# Substitutions in a minibinder against a MarR family regulator

The target, a bacterial MarR family transcriptional regulator: MKKHNGMRPHDVVILLKIIATDNDNWLMKDIANKLHISSSEVSESLNRSVWAGLITNDKRRVFKSALLDFIIHGLKYVYPQKPGAMVRGIKTAHSAPPLSFEIQSDQNYVWPYADGDSRGFTIEPLHPNVPKASLEDHKLYELLALLDAVRIGNTREQNLAIKELKNRIQ

The starting minibinder, 77 residues long: GEAEIEAFASRYLDEFLAVPADDEAGHARVIERYLPKIDPAIFQRLRRRIAALPEAERSIAYSYLFYYRLGGGPRRR

Backbone model:
């Protein structure tokens, strides 16, 4: 068996899109269209997730507990991120729902996006199309924002994000 | 089969957990030696075994497993 090059950041986005779709009959072309990537890119991404043990061999069912363990215990080490410059964008991490309902902070974090409604410190999204896909799918948006809270948050923000992720990803 | 998967998981974790907590090179040597044979079935067994560890050992065992197996290890950078 060939050596595995590891997961890519957008592989996590694709798995979360499948979960957010919440429909066992999802099609790769629909995932691709909604994430604004090619069907070939989705297929190759799911091959990596099969090797990673995050989805079944037939690519039809995400191993939710394995994905949760990766998010909780691996994500910040595999895809580390430090906040960047103040820019216009779409709120993420603790600045976005649902954590924004519980956390008051002077610091906003955003994915850069020219038509965004907020200013904040830059967090690079897991894929360039995350801001657009999040505007079009609020369930996906909140999952990805919670992921960012795990990646870059303080202990309190991370613990709240993990609790919420467990509730949403069963 | 299942007996081989269980034996592998036990052997890896016994060696990994025997390394002192602050010995990064020791932990890296253990995971690197086992990594080529950690297929999806062994990965799932290791995940379950690590979940059952005492809290003090759980975080470091998960971190190395995910960083190397899913993240590709240091050369990813």
């Amino acid at each position: 068996m060939k050596k595995h090059n590891g997961m890519r950041p957008h592989d996590v986005v694709i798995l979360l899109k499948i979960i957010a779709t919440d429909n066992d009959n999802w099609l790769m072309k629909d995932i691709a269209n909604k994430l604004h990537i090619s069907s070939s890119e989705v297929s190759e991404s799911l091959n990596r997730s099969v090797w990673a043990g995050l989805i079944t061999n037939d690519k039809r069912r995400v191993f939710k507990s394995a994905l949760l363990d990766f998010i909780i215990h691996g994500l910040k080490y595999v895809y580390p991120q430090k906040p960047g410059a103040m820019v216009r964008g779409i709120k993420t991490a603790h600045s976005a729902p649902p954590l924004s309902f519980e956390i008051q902070s002077d610091q906003n974090y955003v994915w850069p996006y020219a038509d965004g409604d907020s200013r904040g410190f830059t967090i690079e999204p897991l894929h360039p199309n995350v801001p657009k896909a999040s505007l079009e799918d609020h369930k996906l948006y909140e999952l990805l924002a919670l992921l960012d809270a795990v990646r870059i948050g303080n202990t309190r923000e991370q613990n709240l994000a993990i609790k919420e992720l467990k509730n949403r990803i069963q | 089969g299942e007996a081989e998967i269980e034996a592998f998981a036990s052997r890896y974790l016994d060696e990994f957990l025997a390394v002192p907590a602050d010995d990064e090179a020791g932990h890296a040597r253990v995971i690197e030696r086992y990594l080529p044979k950690i297929d999806p079935a062994i990965f799932q067994r290791l995940r379950r075994r690590i979940a059952a560890l005492p809290e003090a050992e759980r975080s470091i065992a998960y971190s190395y497993l995910f960083y190397y197996r899913l993240g590709g290890g240091p050369r990813r950078r």

The site is mostly helical, and the binder meets it with helices 3 and 4. From helix 3, Pro40 and Phe43 rest on target Trp51 and Ala52, Gln44 hydrogen-bonds to the backbone of target Gly53, and Arg47 reaches target Ser65, Ala66 and Asp69. From helix 4, Tyr62, Ser63, Phe66 and Tyr67 cover target Asp69, Phe70, His73, Gly74 and Tyr77. Further along, binder Arg69 meets target Trp51, and binder Leu70 meets target Met7, Ala52 and Phe70.

All structures and binding outcomes here are predictions, with no experimental measurements behind them. Each variant is made from, and compared with, the parent sequence, meaning the best design so far.

1. In silico, the I38F variant's affinity declines relative to the parent sequence. Binder Ile38 lies in a loop and has no lasting contact with the target, and with phenylalanine there the binder cannot be placed reliably. The contacts do not explain the loss, though the larger ring may disturb the binder's own packing near helix 3.

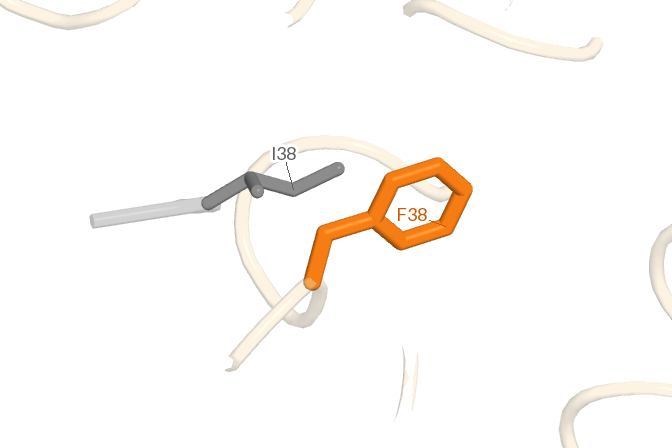
The I38F substitution, with the old side chain gray and the new one orange; target residues, blue in these close-ups, are too distant to appear here. These views use one predicted model apiece and draw its polar contacts as dashes; the discussion ignores those that don't recur across predictions.

2. The R47Q variant is predicted to lose a great deal of affinity. On helix 3, Arg47 hydrogen-bonds to target Ser65, lies against Ala66 and forms a salt bridge with Asp69. Glutamine is shorter and neutral, so it cannot keep that charge pairing. No dependable bound arrangement emerges, which suggests that the starting pose relies on the arginine.

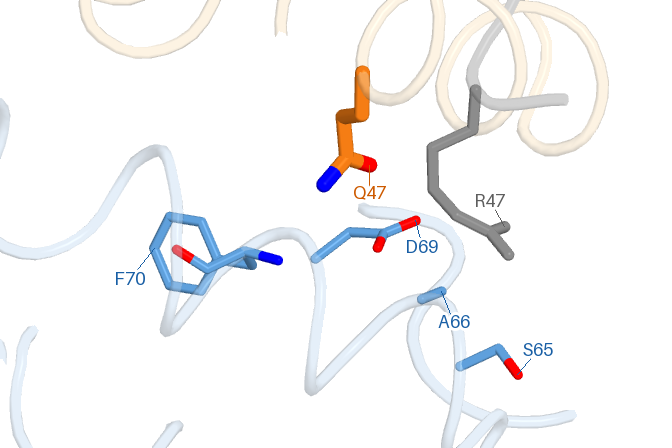
R47Q beside target Ser65, Ala66, Asp69 and Phe70.

3. According to the prediction, the L70Y variant binds the target far worse than the parent sequence. Leu70, on helix 4, nestles against target Ala52 and Phe70 while its backbone hydrogen-bonds to that of target Met7. The variant's position on the target is uncertain. Tyrosine's long, rigid ring and polar hydroxyl probably fit poorly in this nonpolar space.

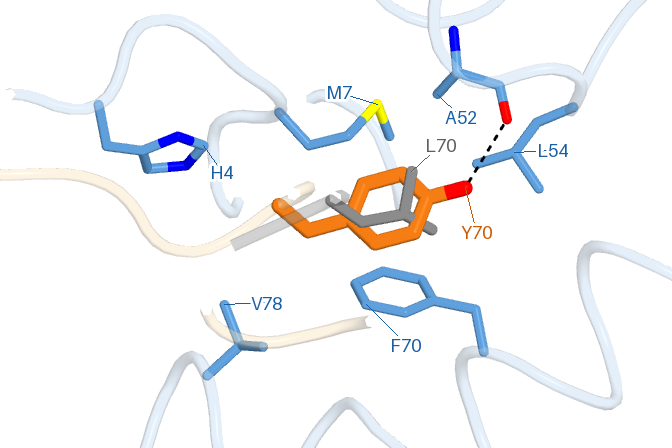
L70Y among target His4, Met7, Ala52, Leu54, Phe70 and Val78.

4. For R47K+F66R, the computed binding outlook is strongly negative. Binder Phe66, on helix 4, lies across target Asp69, Phe70, His73 and Gly74, where glycine's lack of a side chain leaves room for a ring. Arginine brings a charge to that surface, while lysine at binder position 47 keeps its charge but changes the hydrogen-bonding geometry. No convincing complex results, and the two effects cannot be separated here.

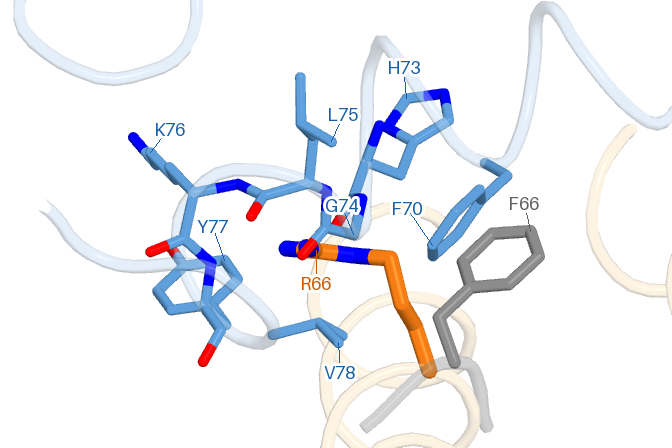
F66R, with the variant laid onto the parent's pose, near target Phe70, His73, Gly74 and Tyr77.

5. It seems from the model that the R76M variant binds about as strongly as the parent sequence. Arg76 sits in the binder's C-terminal tail without a stable target partner. Methionine there leans on target Asn5, but a peripheral contact from a presumably mobile tail appears to be worth little. The substitution is not kept.

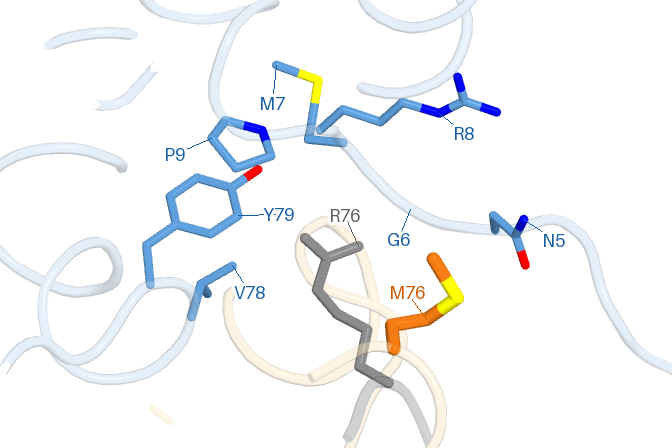
R76M with target Asn5 through Pro9, Val78 and Tyr79.

6. In silico, the R76W variant's affinity is on par with that of the parent sequence. Tryptophan, replacing the unengaged arginine, only grazes target Met1 and His4, while binder Arg77 comes to rest on target Val78. Neither a flexible nor an aromatic hydrophobic residue helps at this position, so Arg76 stays.

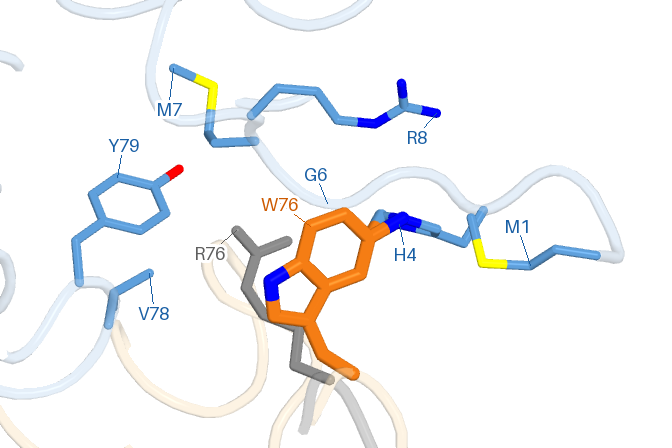
R76W near target Met1, His4, Met7 and Val78.

7. The R47K+S63D variant is expected to lose much of its affinity. Lysine again replaces the arginine that pairs with target Asp69, and aspartate puts a negative charge where Ser63, on helix 4, touches target Tyr77. The new contacts cannot be determined with confidence. Burying a carboxylate against an aromatic ring could be costly, but the lysine could also be responsible.

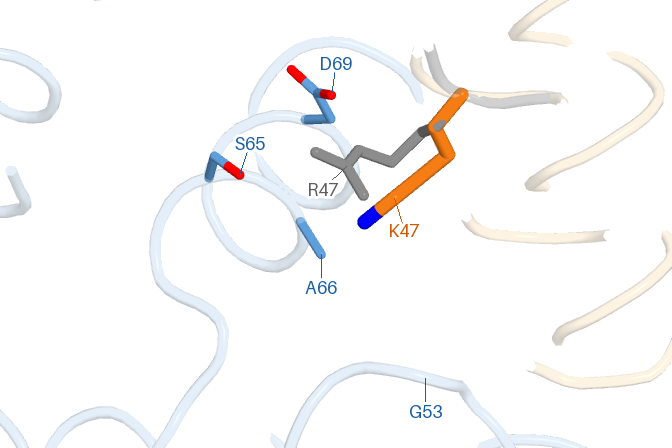
R47K, with the variant laid onto the parent's pose, beside target Gly53, Ser65, Ala66 and Asp69.

8. According to the prediction, the F43Y+L70I variant binds worse than the parent sequence. Binder Phe43 and Leu70 converge on target Ala52 from helices 3 and 4. One substitution adds a hydroxyl and the other moves a branch closer to the backbone. Both look conservative, yet the pair yields no reliable pose, hinting that at least one position is sensitive to exact shape.

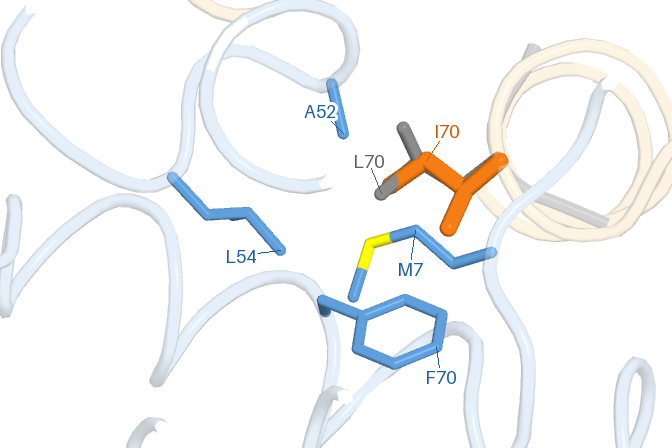
L70I with target Met7, Ala52, Leu54 and Phe70.

9. The computed binding outlook for R77I is likely neutral. At the binder's last position, neither arginine nor isoleucine holds a contact with the target. Exchanging a charge for a hydrophobic group presumably matters little without a partner, and the parent sequence is retained.

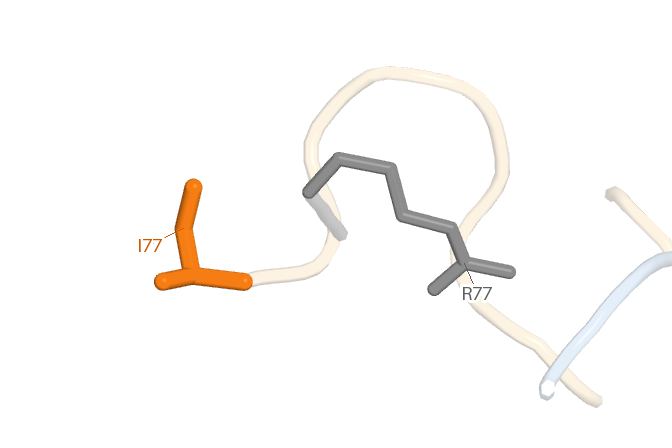
R77I, with the old binder laid onto the new pose and no target residue near enough to draw.

10. It seems from the model that the F43A+R75G variant binds far less strongly than the parent sequence. Alanine removes the ring that covers target Ala52, whereas Arg75, in the binder's tail, only brushes target Asn5. The variant has no trustworthy placement. The missing ring is the likelier cause, although this pair does not isolate it.

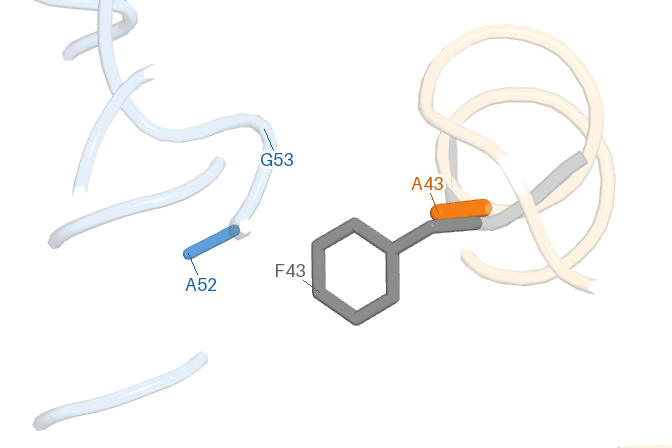
F43A, with the variant laid onto the parent's pose, opposite target Ala52 and Gly53.

11. In silico, the I38A+F43W variant's affinity declines steeply relative to the parent sequence. Alanine trims a binder loop residue that has no steady target partner, and tryptophan enlarges the ring facing target Ala52. How this variant would sit is unresolved. Crowding at the interface, lost support within the binder, or both could explain the result.

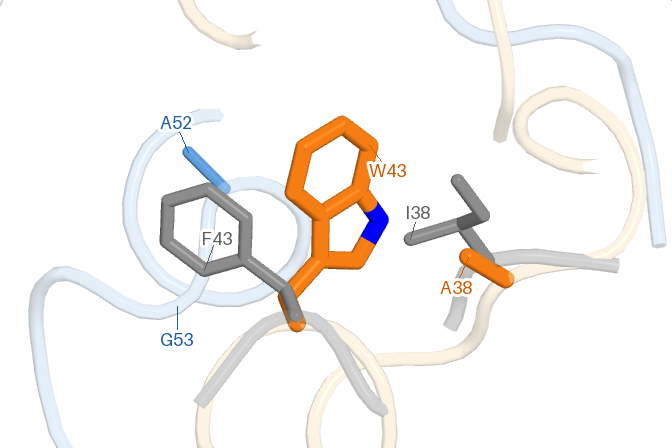
I38A+F43W, with the variant laid onto the parent's pose, near target Ala52 and Gly53.

12. The P40A+R69V variant is predicted to gain a great deal of affinity, and it becomes the parent sequence. Both binder positions, on helices 3 and 4 respectively, touch target Trp51 before and after the change, although valine gives up arginine's hydrogen bond to that residue's backbone. The pose shifts. Binder Phe43 now also reaches Trp51, and binder Gln44 trades its hydrogen bond to the backbone of target Gly53 for bonds to the backbones of Val50 and Trp51. Binder Arg47 loses both its hydrogen bond to target Ser65 and its salt bridge with Asp69. Compact nonpolar side chains plausibly let the helices settle more snugly around the tryptophan, though neither substitution can take the credit alone.

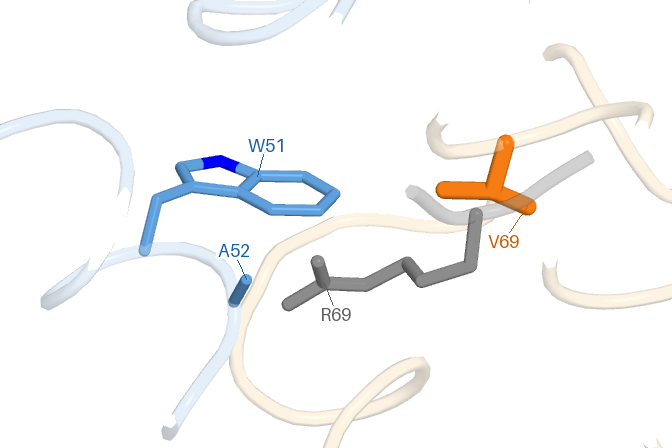
R69V beside target Trp51 and Ala52.

13. According to the prediction, the Y62F variant binds better than the parent sequence, and it is carried forward. In the shifted pose, Tyr62 on helix 4 lies against target Asp69 and His73 and hydrogen-bonds to the aspartate. Phenylalanine keeps the packing without the bond, and binder Asp39 picks up a contact with target Met1. The hydroxyl's bond may not have repaid the cost of shedding water from the polar groups involved.

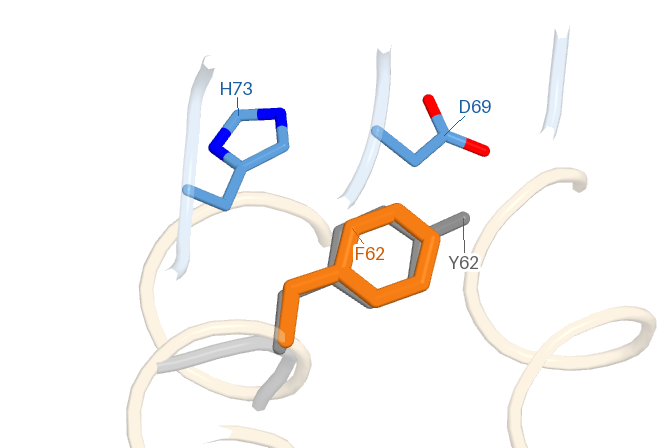
Y62F against target Asp69 and His73.

14. For F43M, the computed binding outlook is strongly negative. Binder Phe43 now spans target Trp51 and Ala52, but methionine holds only Trp51, and neighboring Gln44 on the binder loses its hydrogen bond to the Trp51 backbone. This single substitution suggests that being hydrophobic is not enough here: the flat, rigid ring may also hold helix 3 in position for hydrogen bonding. Phe43 stays.

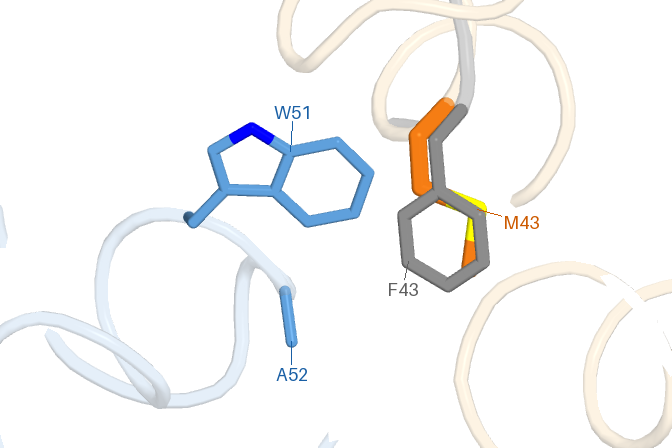
F43M next to target Trp51 and Ala52.

15. It seems from the model that the R47Q variant binds more strongly than the current parent sequence, which it replaces. Binder Arg47 by now touches target Ala66 and hydrogen-bonds to the backbone of Gly53, whereas glutamine bonds to the backbone of target Ala52. The same substitution is very damaging in variant 2, where it removes a salt bridge. With that bridge already gone after the pose shift, a shorter, neutral amide probably suits the space better. A substitution's value can depend on the pose in which it is made.

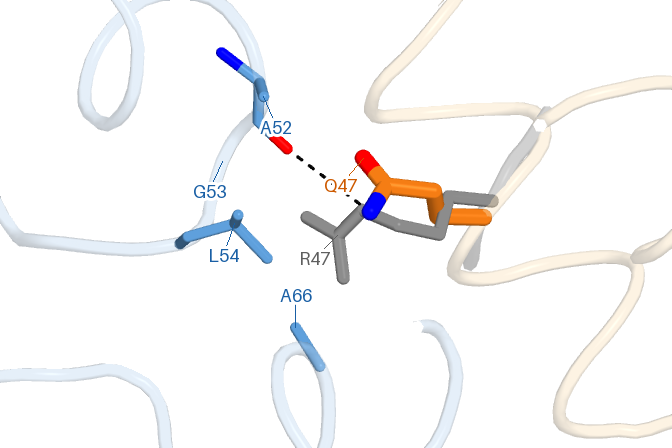
R47Q with target Ala52, Gly53, Leu54 and Ala66.

16. In silico, the F66R variant's affinity falls far below that of the parent sequence. Binder Phe66 still covers target Asp69, Phe70, His73 and Gly74, and with arginine there no credible complex is found. Unlike variant 4, this one isolates the substitution. The nearby aspartate apparently cannot compensate for putting a flexible, charged chain in place of the ring.

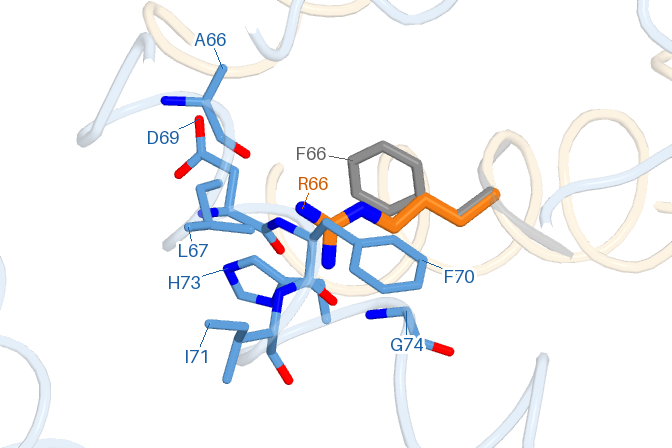
F66R, with the variant laid onto the parent's pose, near target Asp69, Phe70, His73 and Gly74.

17. The Q47I variant is predicted to lose affinity. Isoleucine's side chain cannot make glutamine's hydrogen bond to the backbone of target Ala52, and it only skims target Ala66. Binder Leu70 gains contact with Ala52, apparently too little to compensate. Position 47 seems to need a polar group matched to the pose, and Gln47 is retained.

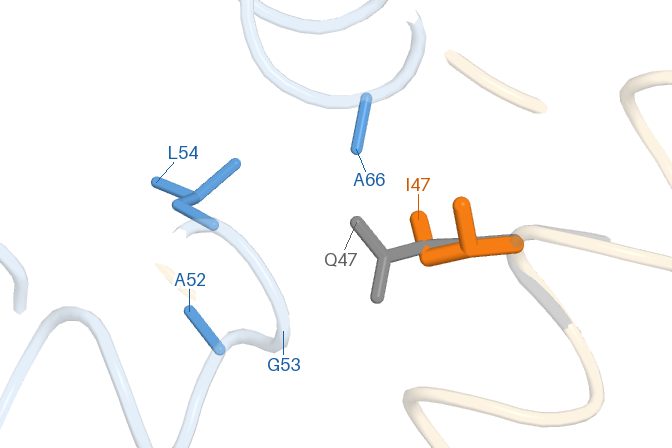
Q47I beside target Ala52, Gly53, Leu54 and Ala66.

The best design overall is variant 15, which carries P40A+R47Q+Y62F+R69V. Its interface is modelled with confidence, and its predicted binding is far better than that of the starting design.

Its sequence: GEAEIEAFASRYLDEFLAVPADDEAGHARVIERYLPKIDAAIFQRLQRRIAALPEAERSIAFSYLFYYVLGGGPRRR

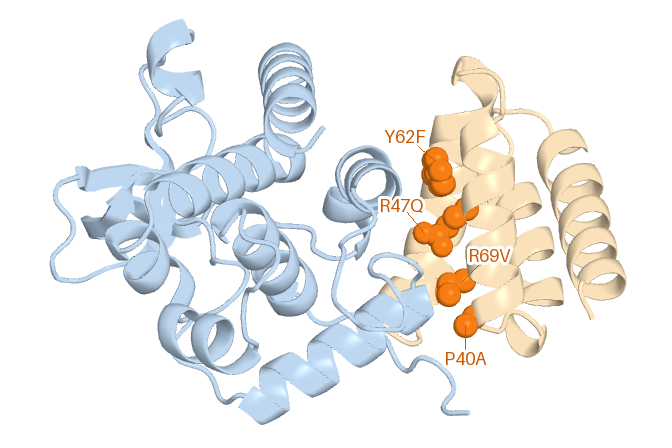
The whole final complex, with the target pale blue, the binder pale orange and the side chains that differ from the start as orange spheres.

For this target, the predictions favor a closely fitted nonpolar core. Binder Phe43 lies over target Trp51 and Ala52, Phe66 over the target helix around Phe70 and Gly74, and Leu70 against target His4, Met7 and Phe70, with a backbone hydrogen bond to Met7. Around that core, they favor the compact binder pair Ala40 and Val69 beside target Trp51, and phenylalanine over tyrosine at binder position 62. Binder Tyr67, which is never varied, adds packing against target Tyr77.

The favored polar contacts come from neutral side chains and mostly reach the target's backbone. Binder Gln44 bonds to target Val50 and Trp51, Gln47 to target Ala52, and Ser59 and Ser63 to target His73. At position 47, arginine is preferred in the pose that pairs it with target Asp69, and glutamine in the shifted pose.

The predictions argue against arginine at binder position 66, tyrosine at 70, methionine at 43 and isoleucine at 47. Other replacements of Phe43, and aspartate at 63, are suspect but appear only in pairs. Phenylalanine at loop position 38 is also disfavored, while hydrophobic substitutions at the end of the tail bring no predicted benefit.